# Designing a nanobody against Helicobacter acylphosphatase

The target is acylphosphatase from an unclassified Helicobacter.

Target sequence: MTYHILATGKVQGVGFRNMTERLAKLLNLKGTVQNLENGQVEIYINADEKDLESLKASLFEGNSKSRLDKLDCKVIDDIDFEDFVVLR

Starting nanobody, numbered sequentially along the chain: QVQLQESGGGLVQAGGSLRLSCAASGSTSNINEMGWYRQAPGKEREFVATIESYGYTNYADSVKGRFTISRDNAKNTVYLQMNSLKPEDTAVYYCAVRRLVVGRRPEVYYYWGQGTQVTVSS

The predicted pose of the binder on its target:
């Protein structure tokens, strides 16, 4: 399945995209992560429910600089990602 | 390429209402997010509201309860209903569109309108 995820909180300028990339690669997940102009971080991910819940839990644990207040997740039409990419 | 056409700006008294529209044309098949941003003189551009193709909305705290974003996916048009306007809402309002294009590598593109002036008099 393909999930669209919007992260709200102190998530830009705090290493959140790099943390997301490391976690996705550990779980062998493909997708993207990007800072949005509205202050959120956007994640697209190819995952099953188990891996999605693992990713979400690790994102909430966070790093020393981030604070994740909310993740909004939606199943969307499938996009087949070949890699995990941090987008500018 | 995506071209954006804003409309609906103008002069209004405090407490009044305006409705902004922004129509996207061109390469519109993968518009994921549409939104509104604003820039007052001497200030940085700030987020106002965004809406995802599936209807999820996000608002800046300063406009919650007063502004409502909506979109018509068939027309690739985003709207901003602005009620209970305050002088502090005076700004140029910019439409923005975000596209995800997926080929061998995913790419995300932002497109910006030219802006429409909203002036709220006391």
């Amino acid at each position: 399945m393909t999930y669209h995820i919007l992260a709200t909180g102190k998530v830009q300028g705090v290493g959140f995209r790099n943390m997301t990339e490391r976690l996705a690669k550990l779980l062998n997940l493909k997708g993207t992560v990007q800072n949005l102009e509205n202050g959120q971080v956007e994640i697209y991910i190819n995952a099953d429910e188990k891996d999605l819940e693992s990713l979400k839990a690790s994102l909430f644990e966070g790093n020393s600089k981030s604070r994740l207040d909310k993740l909004d997740c939606k199943v969307i039409d499938d996009i087949d990602f070949e890699d995990f990419v941090v987008l500018r | 390429q995506v071209q954006l056409q804003e409309s609906g700006g103008g002069l209004v008294q405090a407490g009044g209402s305006l409705r902004l529209s922004c129509a996207a044309s061109g390469s519109t098949s993968n518009i994921n997010e549409m939104g509104w941003y604003r820039q007052a003189p001497g200030k940085e551009r700030e987020f106002v509201a965004t809406i995802e193709s599936y209807g999820y909305t996000n608002y800046a705290d300063s406009v919650k309860g007063r502004f409502t974003i909506s979109r018509d996916n068939a027309k690739n048009t985003v709207y901003l209903q602005m009620n209970s306007l305050k002088p502090e809402d005076t700004a140029v309002y910019y439409c923005a569109v975000r596209r995800l294009v997926v080929g061998r590598r995913p790419e995300v593109y932002y497109y910006w309108g030219q802006g429409t002036q909203v002036t709220v008099s006391s």

All structures and outcomes here come from computation, and none has been measured.

## CDR3 and the target surface from Gln34 to Tyr44

Trial 1. Under L100F+Y110N, predicted affinity for the target goes down sharply. In the starting binder's CDR3, Leu100 rests against target Tyr44, while Tyr110 lies along target Glu37 and hydrogen-bonds to its backbone. The variant cannot be placed reliably on the target, so contacts cannot tell us which swap does the harm. The starting design remains the parent, meaning the best design so far, on which the next trial builds.

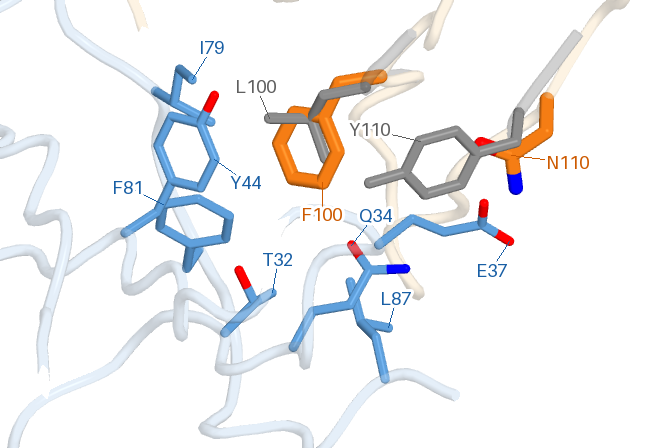
L100F+Y110N is shown with old side chains in gray, new ones in orange and target residues, including Glu37 and Tyr44, in blue. These views use one predicted model apiece and draw its polar contacts as dashes; a bond that most other predictions lack is treated as absent in the text.

Trial 2. The mutant V108A is predicted to be affinity-enhancing. Val108 in CDR3 sits against Gln34 on a target strand, whereas the smaller alanine only grazes target Gln34 and Leu87. No new interaction appears, so the contacts do not explain the gain. Ala108 passes into the parent.

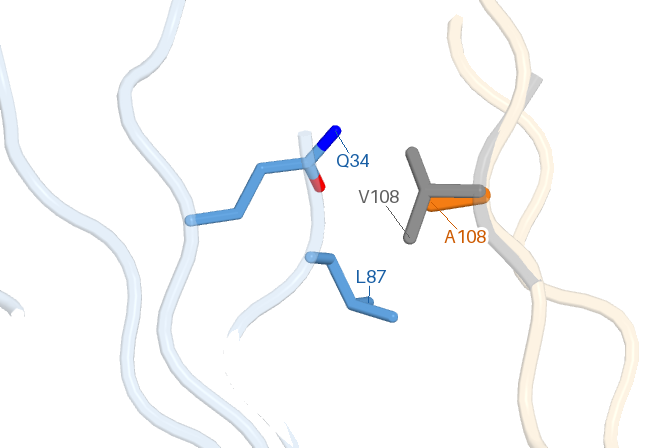
V108A is shown beside target Gln34 and Leu87.

Trial 3. After Y56I+L100F, the binder is expected to hold the target far more loosely than the parent does. Tyr56 in CDR2 lies against target Leu6 and Asp72 and hydrogen-bonds to the aspartate. Isoleucine, shorter and without a hydroxyl, scarcely reaches either.

Binder Phe100 touches target Thr32 and Phe81 as well as Tyr44, and Asn32 in CDR1 gains a hydrogen bond to target Glu42. New contacts evidently do not guarantee a better design. Either swap could be responsible, and both are dropped.

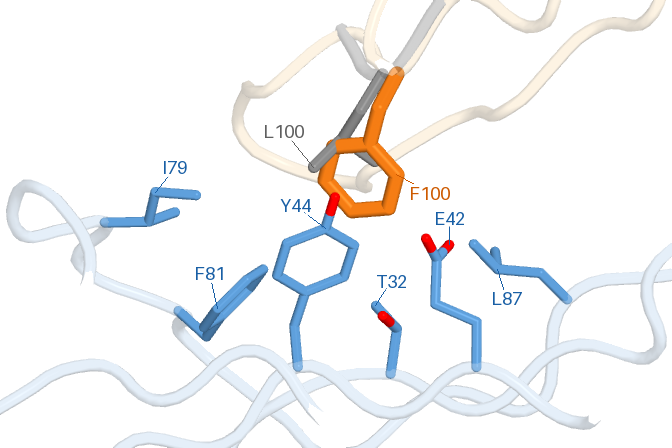
L100F is shown among target residues including Thr32, Tyr44 and Phe81.

Trial 4. Against the parent, Y110K is predicted to make a poorer binder. Lysine forms a salt bridge with Glu37 in a target loop, replacing the tyrosine's packing and backbone hydrogen bond. Elsewhere, binder Thr50 loses its hold on target Asn38, although binder Asn58 and Leu100 pick up target Gln40 and Phe81, respectively. A charge pair must compete with water, and this one may not repay what is lost along the loop. Tyr110 stays.

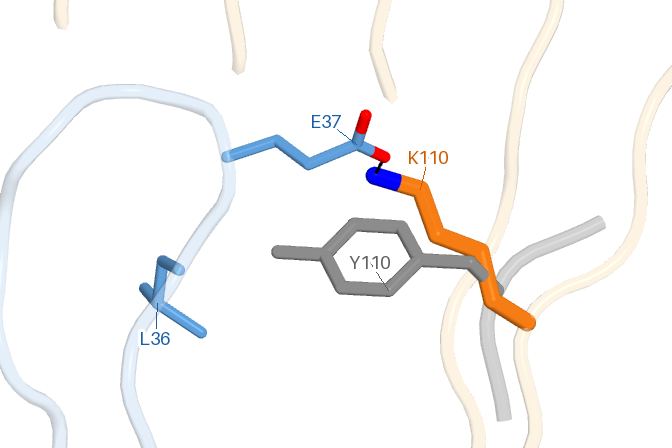
Y110K is shown next to target Leu36 and Glu37.

## CDR2 and the target's strands

Trial 5. Predicted affinity after N58Y+V102M is improved. Asn58 in CDR2 only brushes target Asn38 and Gln40, while tyrosine settles against both and reaches Thr8. Its binder neighbor Tyr56 also gains a hydrogen bond to target Gln40.

In CDR3, Val102 touches target Ile79, and the longer, flexible methionine extends this hydrophobic contact to Phe81. Both swaps plausibly fill unused space, but their contributions cannot be separated. Both enter the parent.

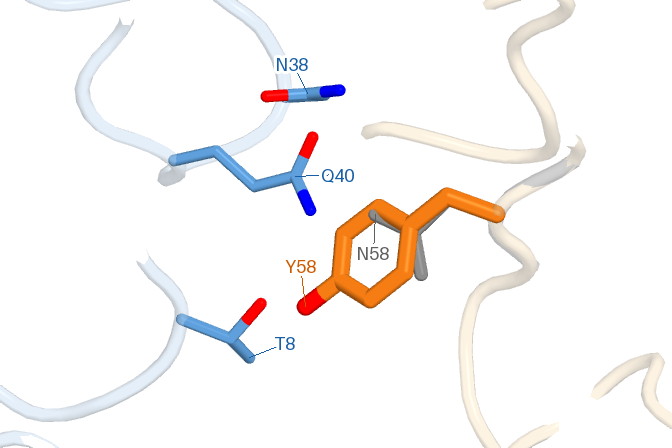
N58Y is shown with target Thr8, Asn38 and Gln40.

Trial 6. Under Y56V+Y58R, computed affinity falls steeply. Binder Val56 keeps no stable contact, giving up the tyrosine's packing against target Leu6 and Asp72 and its hydrogen bonds to Gln40 and Asp72. Binder Arg58 still meets target Asn38 and Gln40 and bonds to the Asn38 backbone, but it loses Thr8. A new contact between binder Arg104 and target Glu82 does not compensate. The two rings probably provide a broad surface that this pair cannot match, and the parent retains them.

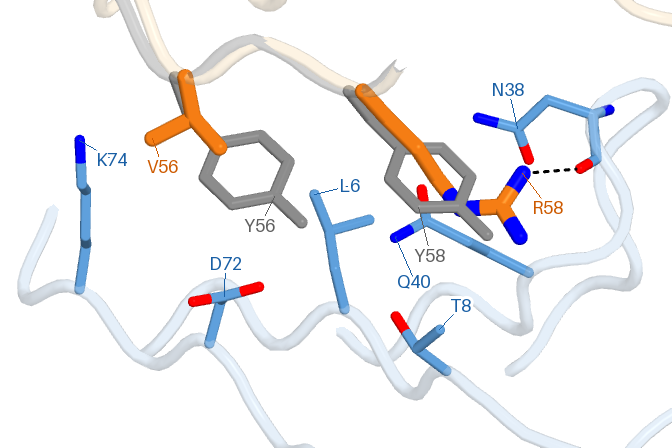
Y56V+Y58R is shown with target residues including Leu6, Asn38, Gln40 and Asp72.

Trial 7. The mutant Y56E+Y58G is classed by prediction as strongly affinity-reducing. It removes the same two CDR2 rings from the target's strands, and no trustworthy complex emerges. Glutamate might be repelled by target Asp72, and glycine has no side chain to lay against target Thr8, Asn38 and Gln40, but these are inferences from chemistry alone. Neither swap is kept.

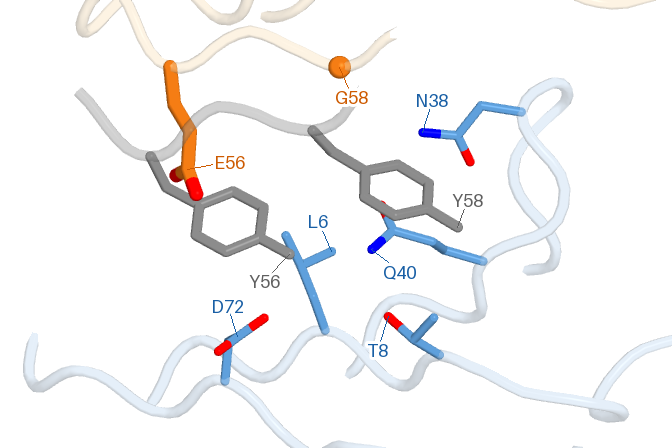
Y56E+Y58G is shown near target Leu6, Thr8, Asn38, Gln40 and Asp72.

## Target Glu42 and the flanks of the site

Trial 8. After L100N+A108V, the binder is modelled as holding the target more tightly than the parent does. Binder Leu100 simply leans on target Tyr44, whereas asparagine hydrogen-bonds to both Tyr44 and Glu42. Its amide can donate and accept hydrogen bonds, which seems well suited to a neighboring hydroxyl and carboxylate. The restored Val108 again meets target Gln34.

Nearby contacts shift too. Binder Met102 gains target Tyr44, binder Arg104 gains target Glu82, and binder Pro106 trades target Phe81 for Leu87, while binder Asn32 loses its bond to Tyr44. Since alanine outperformed valine at 108 earlier, it is tempting to credit Asn100, but that swap is not tested alone. Both are carried forward.

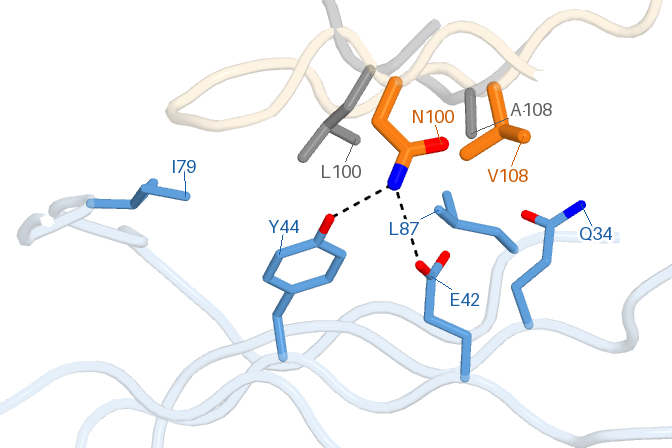
L100N+A108V is shown with target residues including Gln34, Glu42 and Tyr44.

Trial 9. Against the parent, Y54R is predicted to make a much poorer binder. Tyr54 in CDR2 contacts target His4 and Lys74 and hydrogen-bonds to the histidine. Arginine preserves these interactions but brings a positive charge close to Lys74. Binder Glu52 also draws away from target Leu6 and Glu42, and binder Tyr56 loses its bond to target Gln40. Repulsion that unsettles CDR2 is a reasonable explanation, and the swap is discarded.

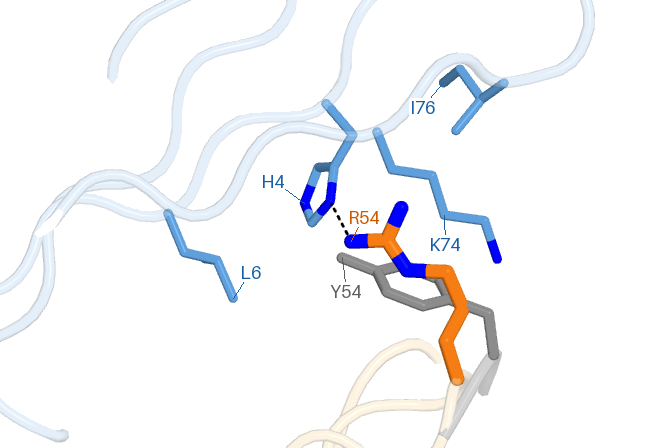
Y54R is shown beside target His4, Leu6, Lys74 and Ile76.

Trial 10. Expected affinity after Y110E is greatly reduced. The swap removes the CDR3 ring that lies along target Glu37 and bonds to its backbone, and the variant's placement is too uncertain to interpret. Two adjacent carboxylates would probably repel. Yet lysine also fared worse here, which suggests that the tyrosine's shape and hydrogen bond matter beyond any question of charge. The parent is unchanged.

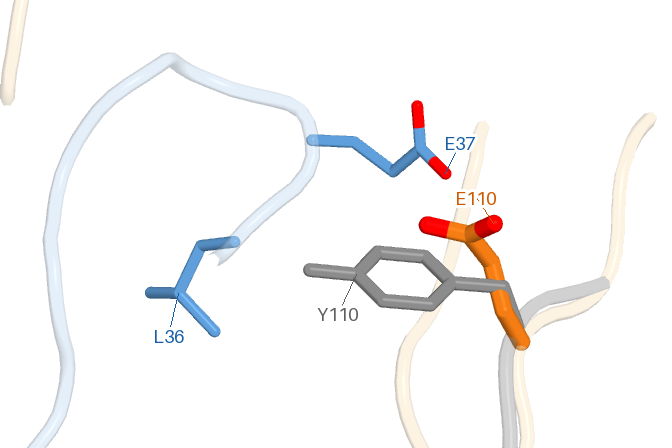
Y110E is overlaid on the parent's pose, beside target Leu36 and Glu37.

Trial 11. Under Y58I+V108L, modelled affinity drops a long way. In the parent, Tyr58 covers target Thr8, Asn38 and Gln40, and Val108 touches target Gln34. The variant yields no dependable binding geometry. Branched isoleucine may be a poor substitute for a flat ring, or leucine may crowd its site, and the result cannot distinguish these possibilities. Both swaps are set aside.

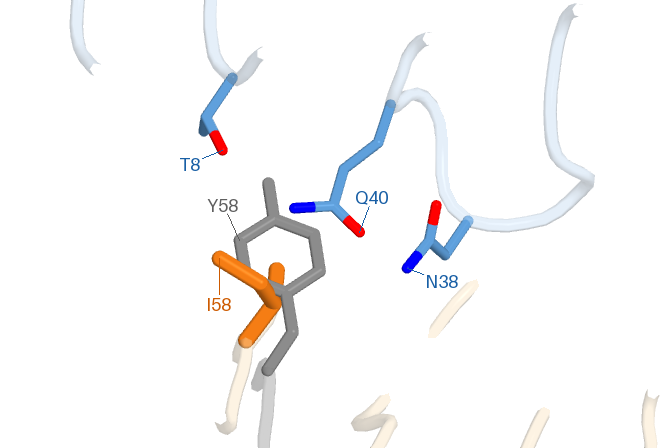
Y58I is shown with target Thr8, Asn38 and Gln40.

Trial 12. The mutant N100Y is predicted to be strongly affinity-reducing. It replaces the compact CDR3 amide that bonds to target Glu42 and Tyr44 with a large ring, and the new contacts cannot be assigned with confidence. Because this swap comes alone, it shows that position 100 is sensitive. Tyrosine can also form hydrogen bonds, so size or geometry is the likelier problem, consistent with both earlier variants carrying Phe100. Asn100 stays.

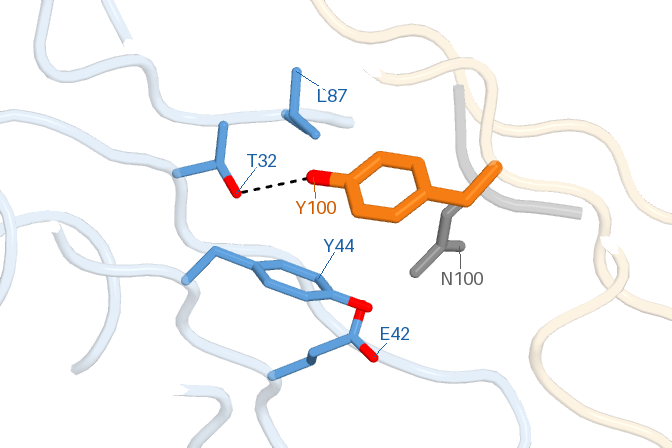
N100Y is shown among target Thr32, Glu42, Tyr44 and Leu87.

## The CDR2 rings and the CDR3 contacts

Trial 13. After Y58F, the binder is predicted to hold the target about as tightly as the parent does. Phenylalanine covers target Thr8, Asn38 and Gln40 just as tyrosine does, suggesting that the ring does the work and the hydroxyl is dispensable. Binder Arg104 forms a salt bridge with target Glu82, with no clear net benefit. The parent keeps Tyr58.

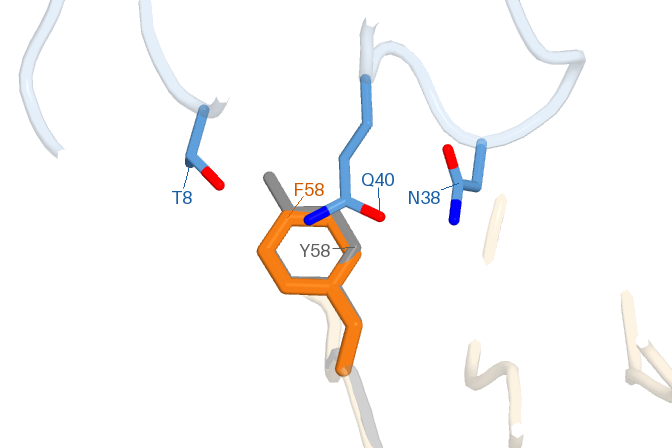
Y58F is shown against target Thr8, Asn38 and Gln40.

Trial 14. Against the parent, E52S+R98K is predicted to leave a far poorer binder. Glu52 in CDR2 touches target Leu6 but lies near the like-charged target Glu42. Serine removes that apparent conflict, along with any lasting contact. In CDR3, Lys98 reproduces arginine's contact with target Leu36 and its salt bridge to Glu42.

Further losses appear elsewhere: binder Tyr56 no longer bonds to target Gln40 or Asp72, and binder Arg104 leaves target Glu82. One or both original residues may help position the loops, so an awkward-looking charge is not necessarily safe to remove. Neither swap is adopted.

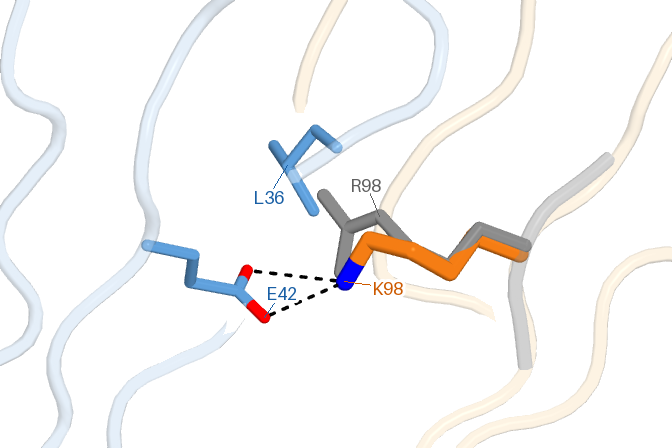
R98K is shown with target Leu36 and Glu42.

Trial 15. Predicted affinity after Y54F is essentially unchanged. The CDR2 ring still rests against target His4 and Lys74, although the hydrogen bond to His4 disappears. Compare arginine, which keeps that bond and fares much worse. Together the two variants suggest that an uncharged aromatic surface matters more here than the bond. Tyr54 remains in the parent.

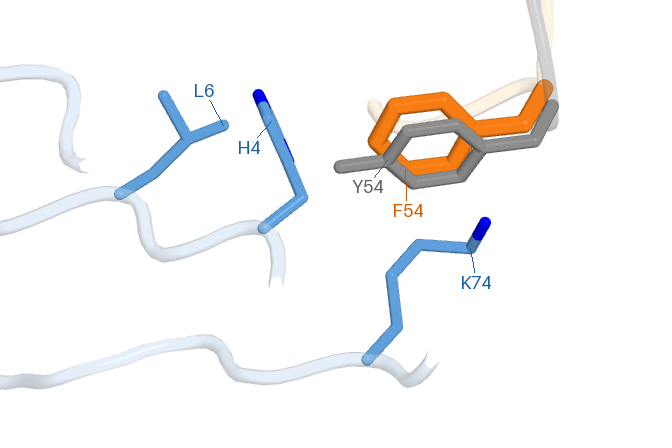
Y54F is shown beside target His4, Leu6 and Lys74.

Trial 16. Under Y56I+M102F, computed affinity goes down. Binder Phe102 meets the same target residues as methionine: Tyr44, Ile79 and Phe81. Binder Ile56 touches target Asp72 but loses Leu6 and the tyrosine's hydrogen bonds. Binder Tyr58 takes over contact with Leu6 and bonds to Asp72, at the cost of target Thr8 and Asn38. This rearrangement points toward position 56, although a cost from Phe102 cannot be excluded. The parent stands.

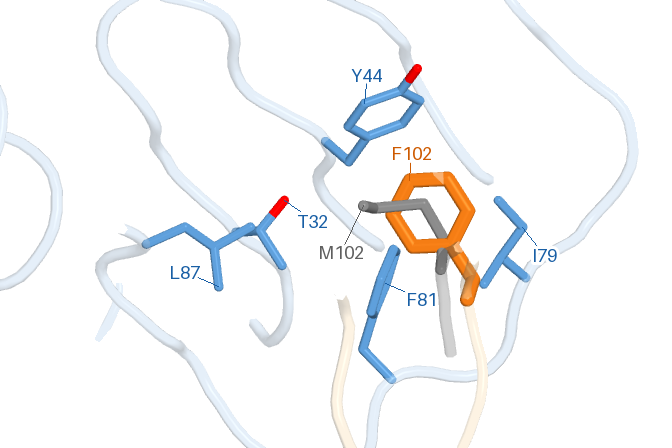
M102F is shown with target residues including Tyr44, Ile79 and Phe81.

Trial 17. The mutant Y56I+N100R is computed to be strongly affinity-reducing. Binder Ile56 again retains only its contact with target Asp72. Binder Arg100 looks well connected, with a salt bridge to target Glu42, hydrogen bonds to Thr32 and Gln34, and packing against Tyr44. However, the hydrogen bond to Tyr44 is gone, and binder Pro106 loses target Leu87. The missing ring, arginine's bulk or both may outweigh the additions, and neither swap is retained.

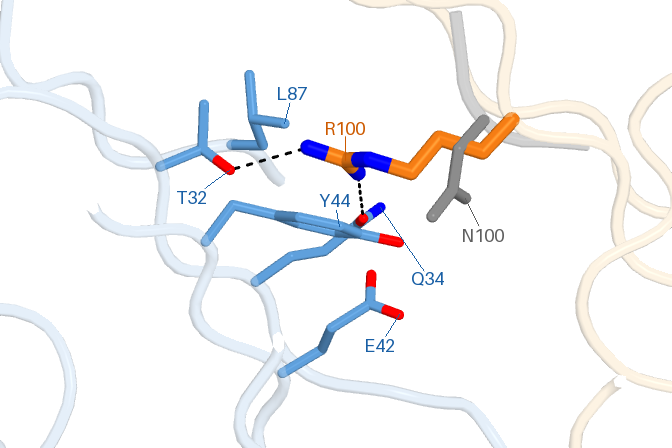
N100R is shown with target residues including Thr32, Gln34, Glu42 and Tyr44.

## The whole interface

The best design is the parent established in trial 8. It differs from the start by N58Y+L100N+V102M, position 108 having returned to valine. It is predicted to bind far better than the starting nanobody, and its interface is modelled with confidence.

Final sequence: QVQLQESGGGLVQAGGSLRLSCAASGSTSNINEMGWYRQAPGKEREFVATIESYGYTYYADSVKGRFTISRDNAKNTVYLQMNSLKPEDTAVYYCAVRRNVMGRRPEVYYYWGQGTQVTVSS

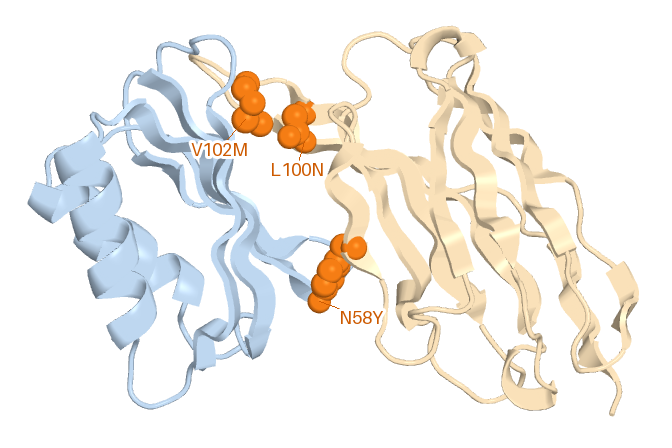
The final complex is shown with the target in pale blue, the binder in pale orange and the side chains that differ from the start as orange spheres.

In CDR2, the predictions favor aromatic side chains across the target's strands. Binder positions 54 and 58 each accept tyrosine or phenylalanine. Position 56 appears to need tyrosine, which covers target Leu6 and bonds to Gln40 and Asp72. Every variant lacking it fares worse, though each also carries a second swap.

In CDR3, they favor a compact polar asparagine at 100 facing target Glu42 and Tyr44, a hydrophobic methionine at 102 reaching target Ile79 and Phe81, and tyrosine at 110 along target Glu37. Binder Glu52 and Arg98 are best kept together. Binder Tyr37, Phe47, Thr50 and Trp112 also engage the target's Glu37 and Asn38 loop, but alternatives there are untested.

The predictions argue against arginine at binder position 54, a charge of either sign at 110, bulky residues at 100, and stripping the rings from 56 and 58. On this surface, they favor preserving ring packing and well-placed hydrogen bonds over trading them for a new salt bridge.